Our target was the DUF6922 domain-containing protein from Bdellovibrionales bacterium RIFOXYD1_FULL_53_11.

Here is the target sequence: MLALENRQKSVPNDFRHLFWDTDPEKLDFGKNGRYVIERVLELGSLDAFEWILKIFSLKKIIEVFVTSRNISKKSANFWMIWFGIENA

And here is the 65-residue minibinder we started from: SLEDAIREAESLLKGADPKEREFFEKALRIMGIIAEREGISAEEAMRIVVKSFKYFQREYRKELQ

Predicted starting complex, target first:
């Protein structure tokens, strides 16, 4: 079940609204991984985050989080708790 | 301790509405997945969930005002 069906790279119907400015059927999670992660961290629910955990390692997600300039302060404050990154 | 973190979570949930309870349940499930994959202790995982729940609760309640 996992190998072939997990290679199916379409955005689940529940989360297509996060990618309103592109065709979600055409998103390549390898080439567009940063874009997908940024949208989930900025606009997604915990359910959307759970979804990208199936696609990306936590290391990759954290790398995108710490290098992105597209994540608002409000969203960043929440995810810093989960990623163990504390503001001084 | 893990017991202290659980007790704090239970206290926070007593005053929680259904949306807040839903958030806590999802956060606990997903952090459990992370903890298993990354080797995070149950105590640390619960502390992260409690911290994020407090943050969510604060922001959510501002929106209700």
């Amino acid at each position: 079940m996992l190998a072939l069906e997990n290679r199916q790279k379409s955005v689940p119907n529940d989360f297509r609204h996060l990618f309103w400015d592109t065709d979600p059927e055409k998103l390549d999670f390898g080439k567009n991984g940063r874009y997908v992660i940024e949208r989930v961290l900025e606009l997604g629910s915990l359910d959307a985050f759970e979804w990208i955990l199936k696609i990306f390692s936590l290391k990759k997600i954290i790398e995108v989080f710490v290098t992105s300039r597209n994540i608002s302060k409000k969203s960043a404050n929440f995810w810093m708790i989960w990623f163990g990154i504390e503001n001084a | 301790s893990l017991e202290d973190a659980i007790r704090e979570a239970e206290s926070l949930l007593k005053g929680a509405d259904p949306k807040e309870r839903e958030f806590f349940e999802k956060a606990l499930r997903i952090m459990g997945i992370i903890a298993e994959r990354e080797g995070i202790s149950a105590e640390e995982a619960m502390r992260i969930v409690v911290k994020s729940f407090k943050y969510f609760q604060r922001e959510y309640r501002k929106e209700l005002q």

Every structure and binding effect described here was predicted by computation, and none was measured.

The first candidate carried D4E, in the binder's first helix, where the aspartate had no lasting contact with the target. Predicted binding was unchanged. The glutamate made no lasting contact either, so a slightly longer acid presumably had nothing to affect. The starting sequence remained our working design.

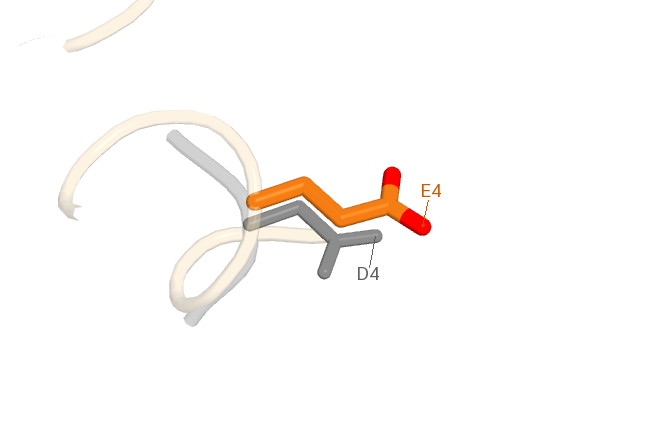
D4E is shown with the old side chain in gray and the new one in orange; target residues, blue in these close-ups, are too distant to appear here. The close-ups each come from a single predicted structure, whose polar contacts are dashed; the description keeps to bonds found in a majority of the models.

Next came R37M, in the second helix, replacing an arginine that hydrogen-bonded to the backbone of the target's L53. This candidate was predicted to bind more weakly. Methionine found no stable partner, the binder's I34 lost touch with L53, and its K51 lost a salt bridge to target E86. A methionine side chain cannot donate a hydrogen bond, so this end of the helix may have lost a tether.

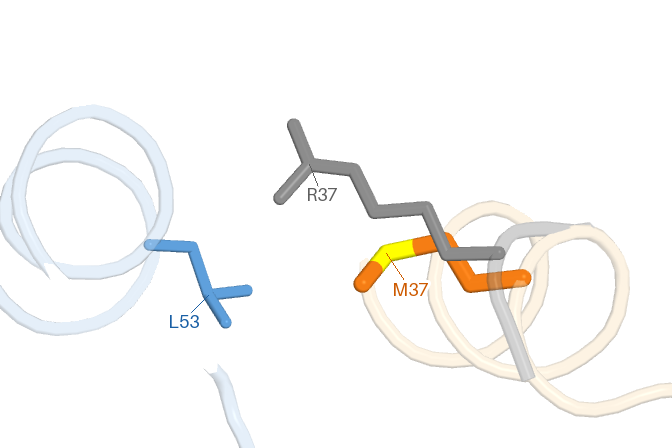
R37M is shown beside target L53.

We then had I34T together with K51F. I34 rested against the target's F49, L53 and W82, while K51, in the third helix, touched target I81 and paired with E86. Predicted binding was greatly reduced, and the model could not place the binder with confidence. A small, polar threonine plausibly covered that hydrophobic patch poorly, but the lysine's charge was gone too, so we cannot separate the effects.

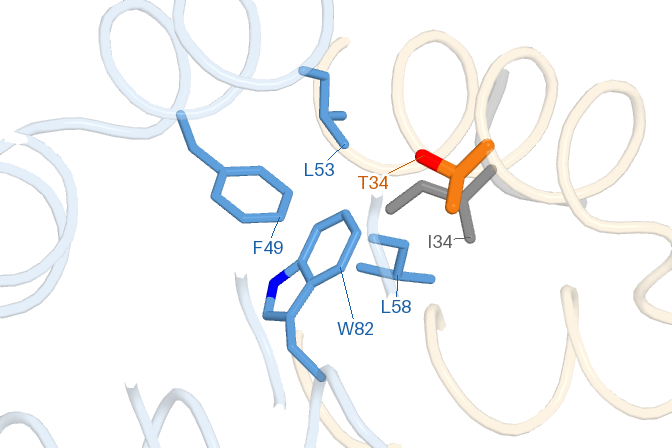
I34T appears among target F49, L53, L58 and W82.

Another candidate combined A27E and I30S in the second helix. A27 lay against the target's W82, and I30 nestled among its L46, F49, E50 and W82. By the model, this one was far less likely to bind, and no reliable bound arrangement emerged. Burying a charge beside tryptophan could be costly, as could trading isoleucine's hydrocarbon for a small hydroxyl group.

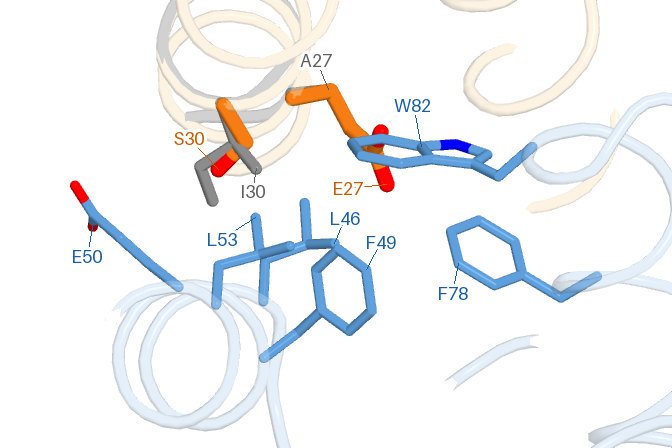
I30S and A27E are overlaid on the working design's pose, with target L46, F49, E50, L53, F78 and W82.

Now consider R29S, on the same helix, where the arginine formed salt bridges with the target's D47 and E50. Predicted binding was reduced. Serine made no persistent contact, and the binder's I34 came away from target F49. Those acidic residues probably favored a long, positively charged partner.

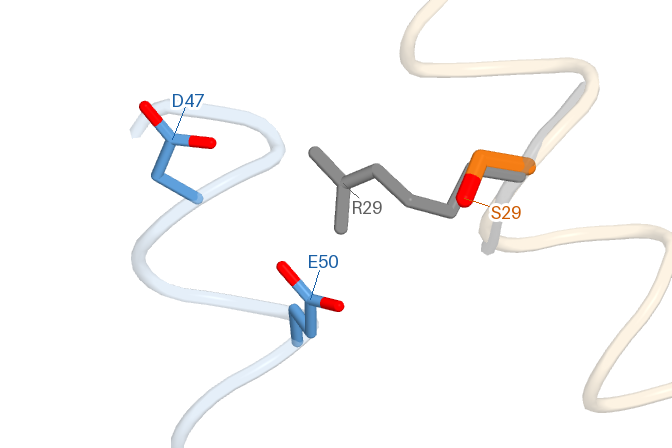
R29S is shown with target D47 and E50.

A27G removed just the methyl group that sat against the target's W82. The candidate was less likely to bind, by the model. Glycine only grazed target L46 and W82, suggesting that even this little piece of packing mattered. Its flexibility may also have made the helix less stable.

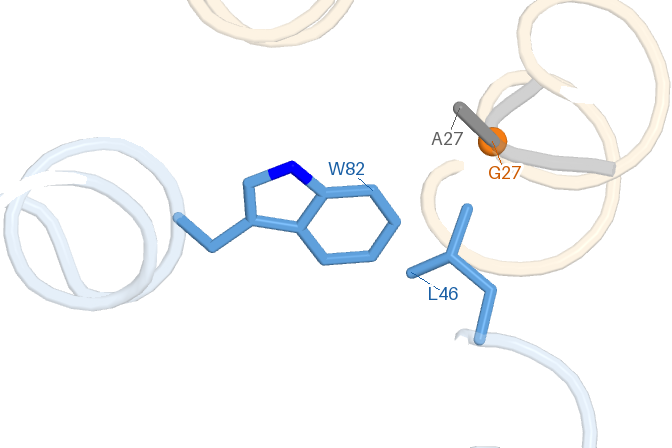
A27G appears next to target L46 and W82.

Farther along the second helix, E38V replaced a glutamate that leaned on the target's L58. Predicted binding stayed about the same, and the substitution was not kept. Valine only brushed L58, so close packing there seemed to contribute little.

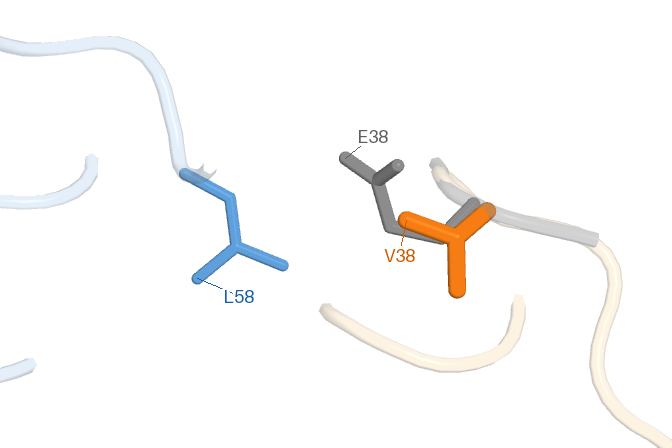
E38V is shown beside target L58.

I30M and I34W came as a pair. Both isoleucines touched the target's F49 and W82, with I30 also reaching L46 and E50, and I34 reaching L53. The result was predicted to bind far more weakly, with no dependable bound structure. Both replacements were hydrophobic, so shape was the likelier problem: tryptophan may have been too bulky, or flexible methionine a poor match for branched isoleucine.

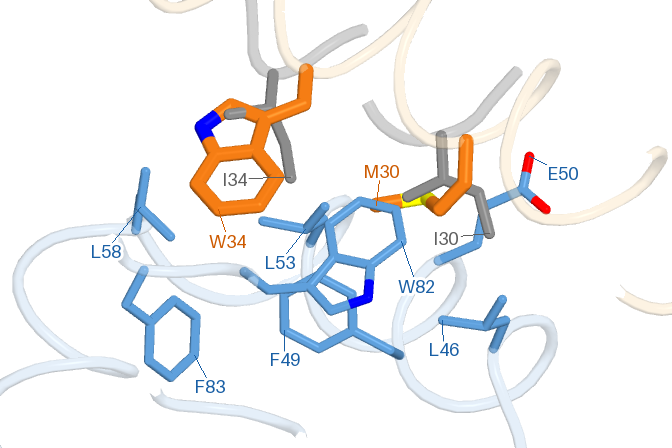
I30M and I34W are shown among target L46, F49, E50, L53, L58, W82 and F83.

Then we had A27Y with E38V, changing the alanine against target W82 and the glutamate against target L58. Predicted binding fell sharply, and the binder's placement became uncertain. Because E38V alone had made little difference, the tyrosine was the likely cause. Together with the glycine result, this suggested a space that suited a methyl group but could not hold a ring.

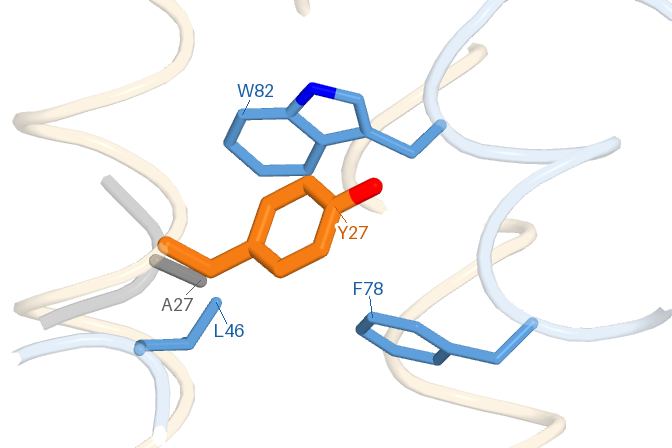
A27Y appears with target L46, F78 and W82.

The next candidate joined F23L, in the second helix, with S52A, in the third. F23 contacted the target's L46 and F78; S52 sat against its F78 and W82 and hydrogen-bonded to W82. The model rated this pair much less likely to bind and gave no trustworthy complex. Losing the aromatic ring, the hydroxyl or both could have disturbed the fit around F78.

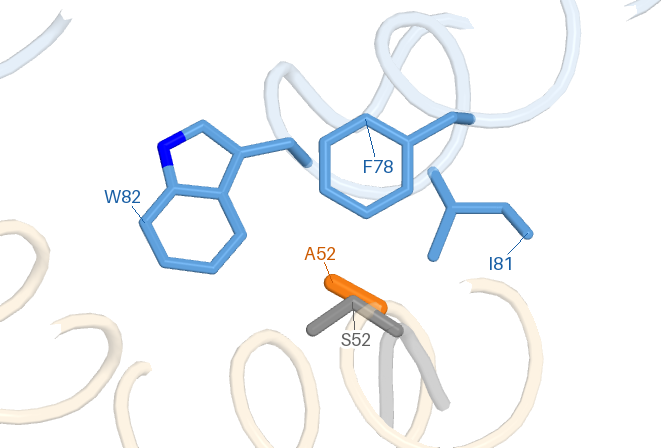
S52A is shown with target F78, I81 and W82.

A5L arrived with Y55F. A5, in the first helix, had no regular target contact. Y55, in the third, lay across the target's N77, F78 and I81 and hydrogen-bonded to its K74 backbone. Predicted binding was essentially unchanged, so the working design stayed as it was. Phenylalanine lost the hydrogen bond but kept the packing, which suggested that the ring mattered more than its hydroxyl.

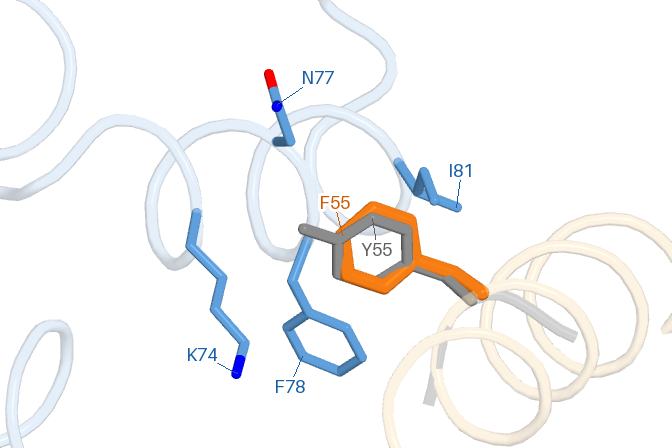
Y55F appears alongside target K74, N77, F78 and I81.

What about S52G on its own? It removed the side chain that touched target F78 and bonded to W82. This candidate was predicted to bind much more weakly, and no convincing pose was found. Glycine may have left a gap against those rings, deprived W82 of a polar partner, or loosened the third helix.

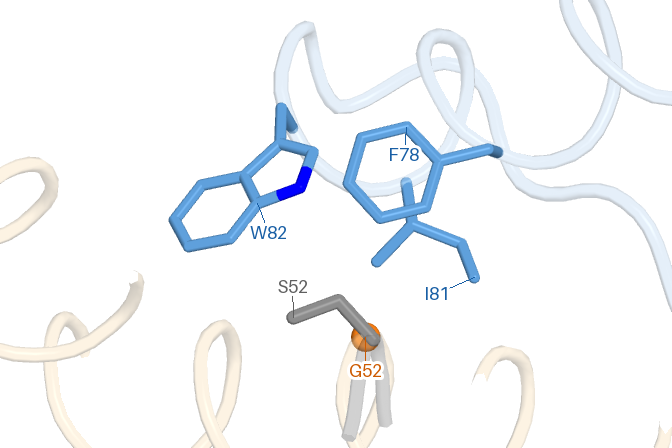
S52G is shown near target F78, I81 and W82.

With F23M, the ring resting on the target's L46 and F78 became a flexible chain. Predicted binding went down. Methionine still reached both residues, although the binder's K51 lost its salt bridge to target E86. The local contacts did not explain the decline; perhaps a flat, rigid ring filled the space better.

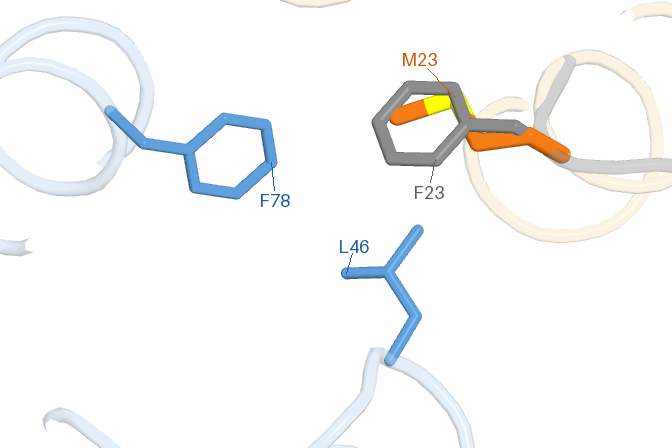
F23M appears with target L46 and F78.

E38R reversed the charge of the glutamate lying against target L58. By the model, binding became less likely. Arginine kept that contact, and the binder's E59 gained a salt bridge to target K74. However, binder K26 lost its packing with target L46, and binder R29 its bridge to D47. Since valine had been tolerated here, arginine's length or positive charge may have shifted the helix.

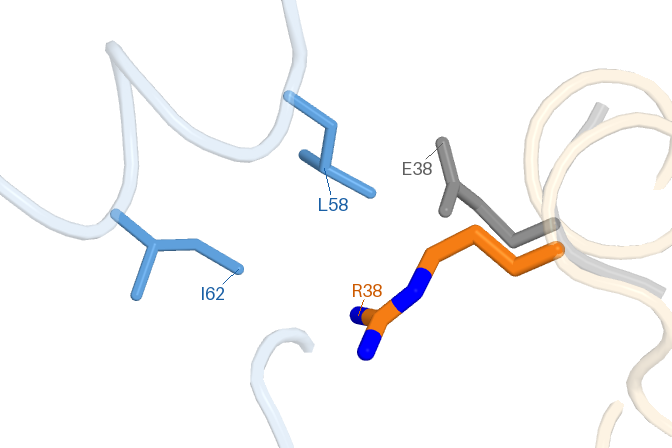
E38R is shown with target L58 and I62.

Still on the starting sequence, we came to M31Y, where a second-helix methionine pressed against the target's W82. Predicted binding was greatly improved, and this became the working design. Tyrosine preserved the packing and added a hydrogen bond to the W82 backbone, which methionine could not offer. That gain apparently outweighed the loss of binder R29's bridge to target D47 and of the contacts that binder I48 and K51 made with target I81.

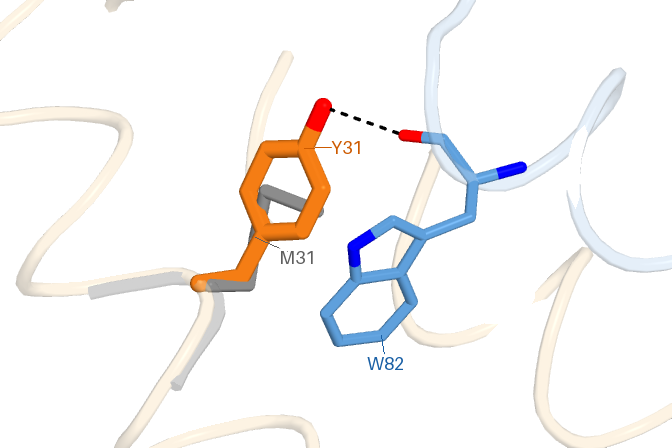
M31Y is shown beside target W82.

On that background came R37V and Y55K. R37 now only skimmed the target's L53, while Y55 still covered its N77, F78 and I81 and bonded to the K74 backbone. This candidate was far less likely to bind, by the model, which could not settle on a pose. Lysine was plausibly a poor replacement for the ring, and valine is a weak helix former, but neither substitution was tested alone.

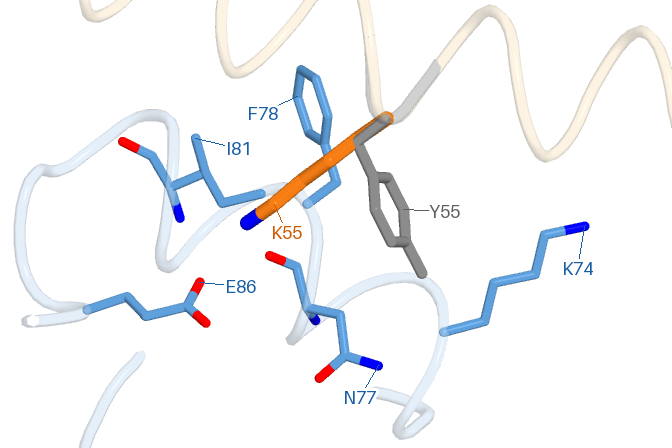
Y55K is overlaid on the working design's pose, with target K74, N77, F78, I81 and E86.

Y31Q and E44R were also made on the M31Y working design. Y31 lay against target W82 and bonded to its backbone, whereas E44, in the third helix, had no consistent target contact. The candidate was predicted to bind more tightly, and both substitutions were kept. Glutamine retained the packing and the backbone bond, and arginine added a hydrogen bond to the backbone of target G84, although binder I34 lost contact with W82. The new bond may have helped, but we cannot credit either substitution separately.

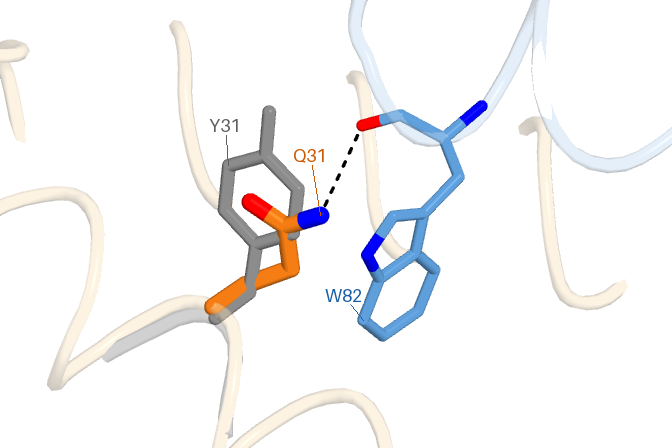
Y31Q is shown beside target W82.

That candidate was the best overall. It differed from the start by M31Q and E44R and was predicted to bind far more tightly than the starting design.

Here is its sequence: SLEDAIREAESLLKGADPKEREFFEKALRIQGIIAEREGISAERAMRIVVKSFKYFQREYRKELQ

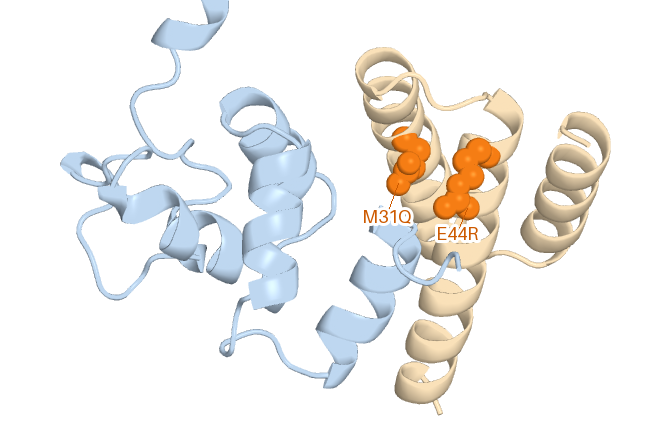
The whole final complex is shown with the target in pale blue, the binder in pale orange, and the side chains from M31Q and E44R as orange spheres.

So what did this target want from a binder? The predictions favored a closely fitted cover over its W82 and the neighboring L46, F49, L53, F78 and I81. On the binder, that meant aromatic rings at 23 and 55, alanine at 27, serine at 52, and isoleucines at 30 and 34, though those isoleucines were changed only in paired substitutions.

Around that core, the predictions favored side chains that could hydrogen-bond to the target's backbone: glutamine or tyrosine at 31 for W82, arginine at 37 for L53, and possibly arginine at 44 for G84. They also favored arginine at 29, facing the target's acidic D47 and E50. Binder positions 4 and 5 tolerated the changes tried, as did the hydroxyl site of Y55.

By the model, the things to avoid were glycine at 27 or 52, methionine at 23 or 37, serine at 29, arginine at 38, and probably bulky or polar replacements at 27, 30 and 34.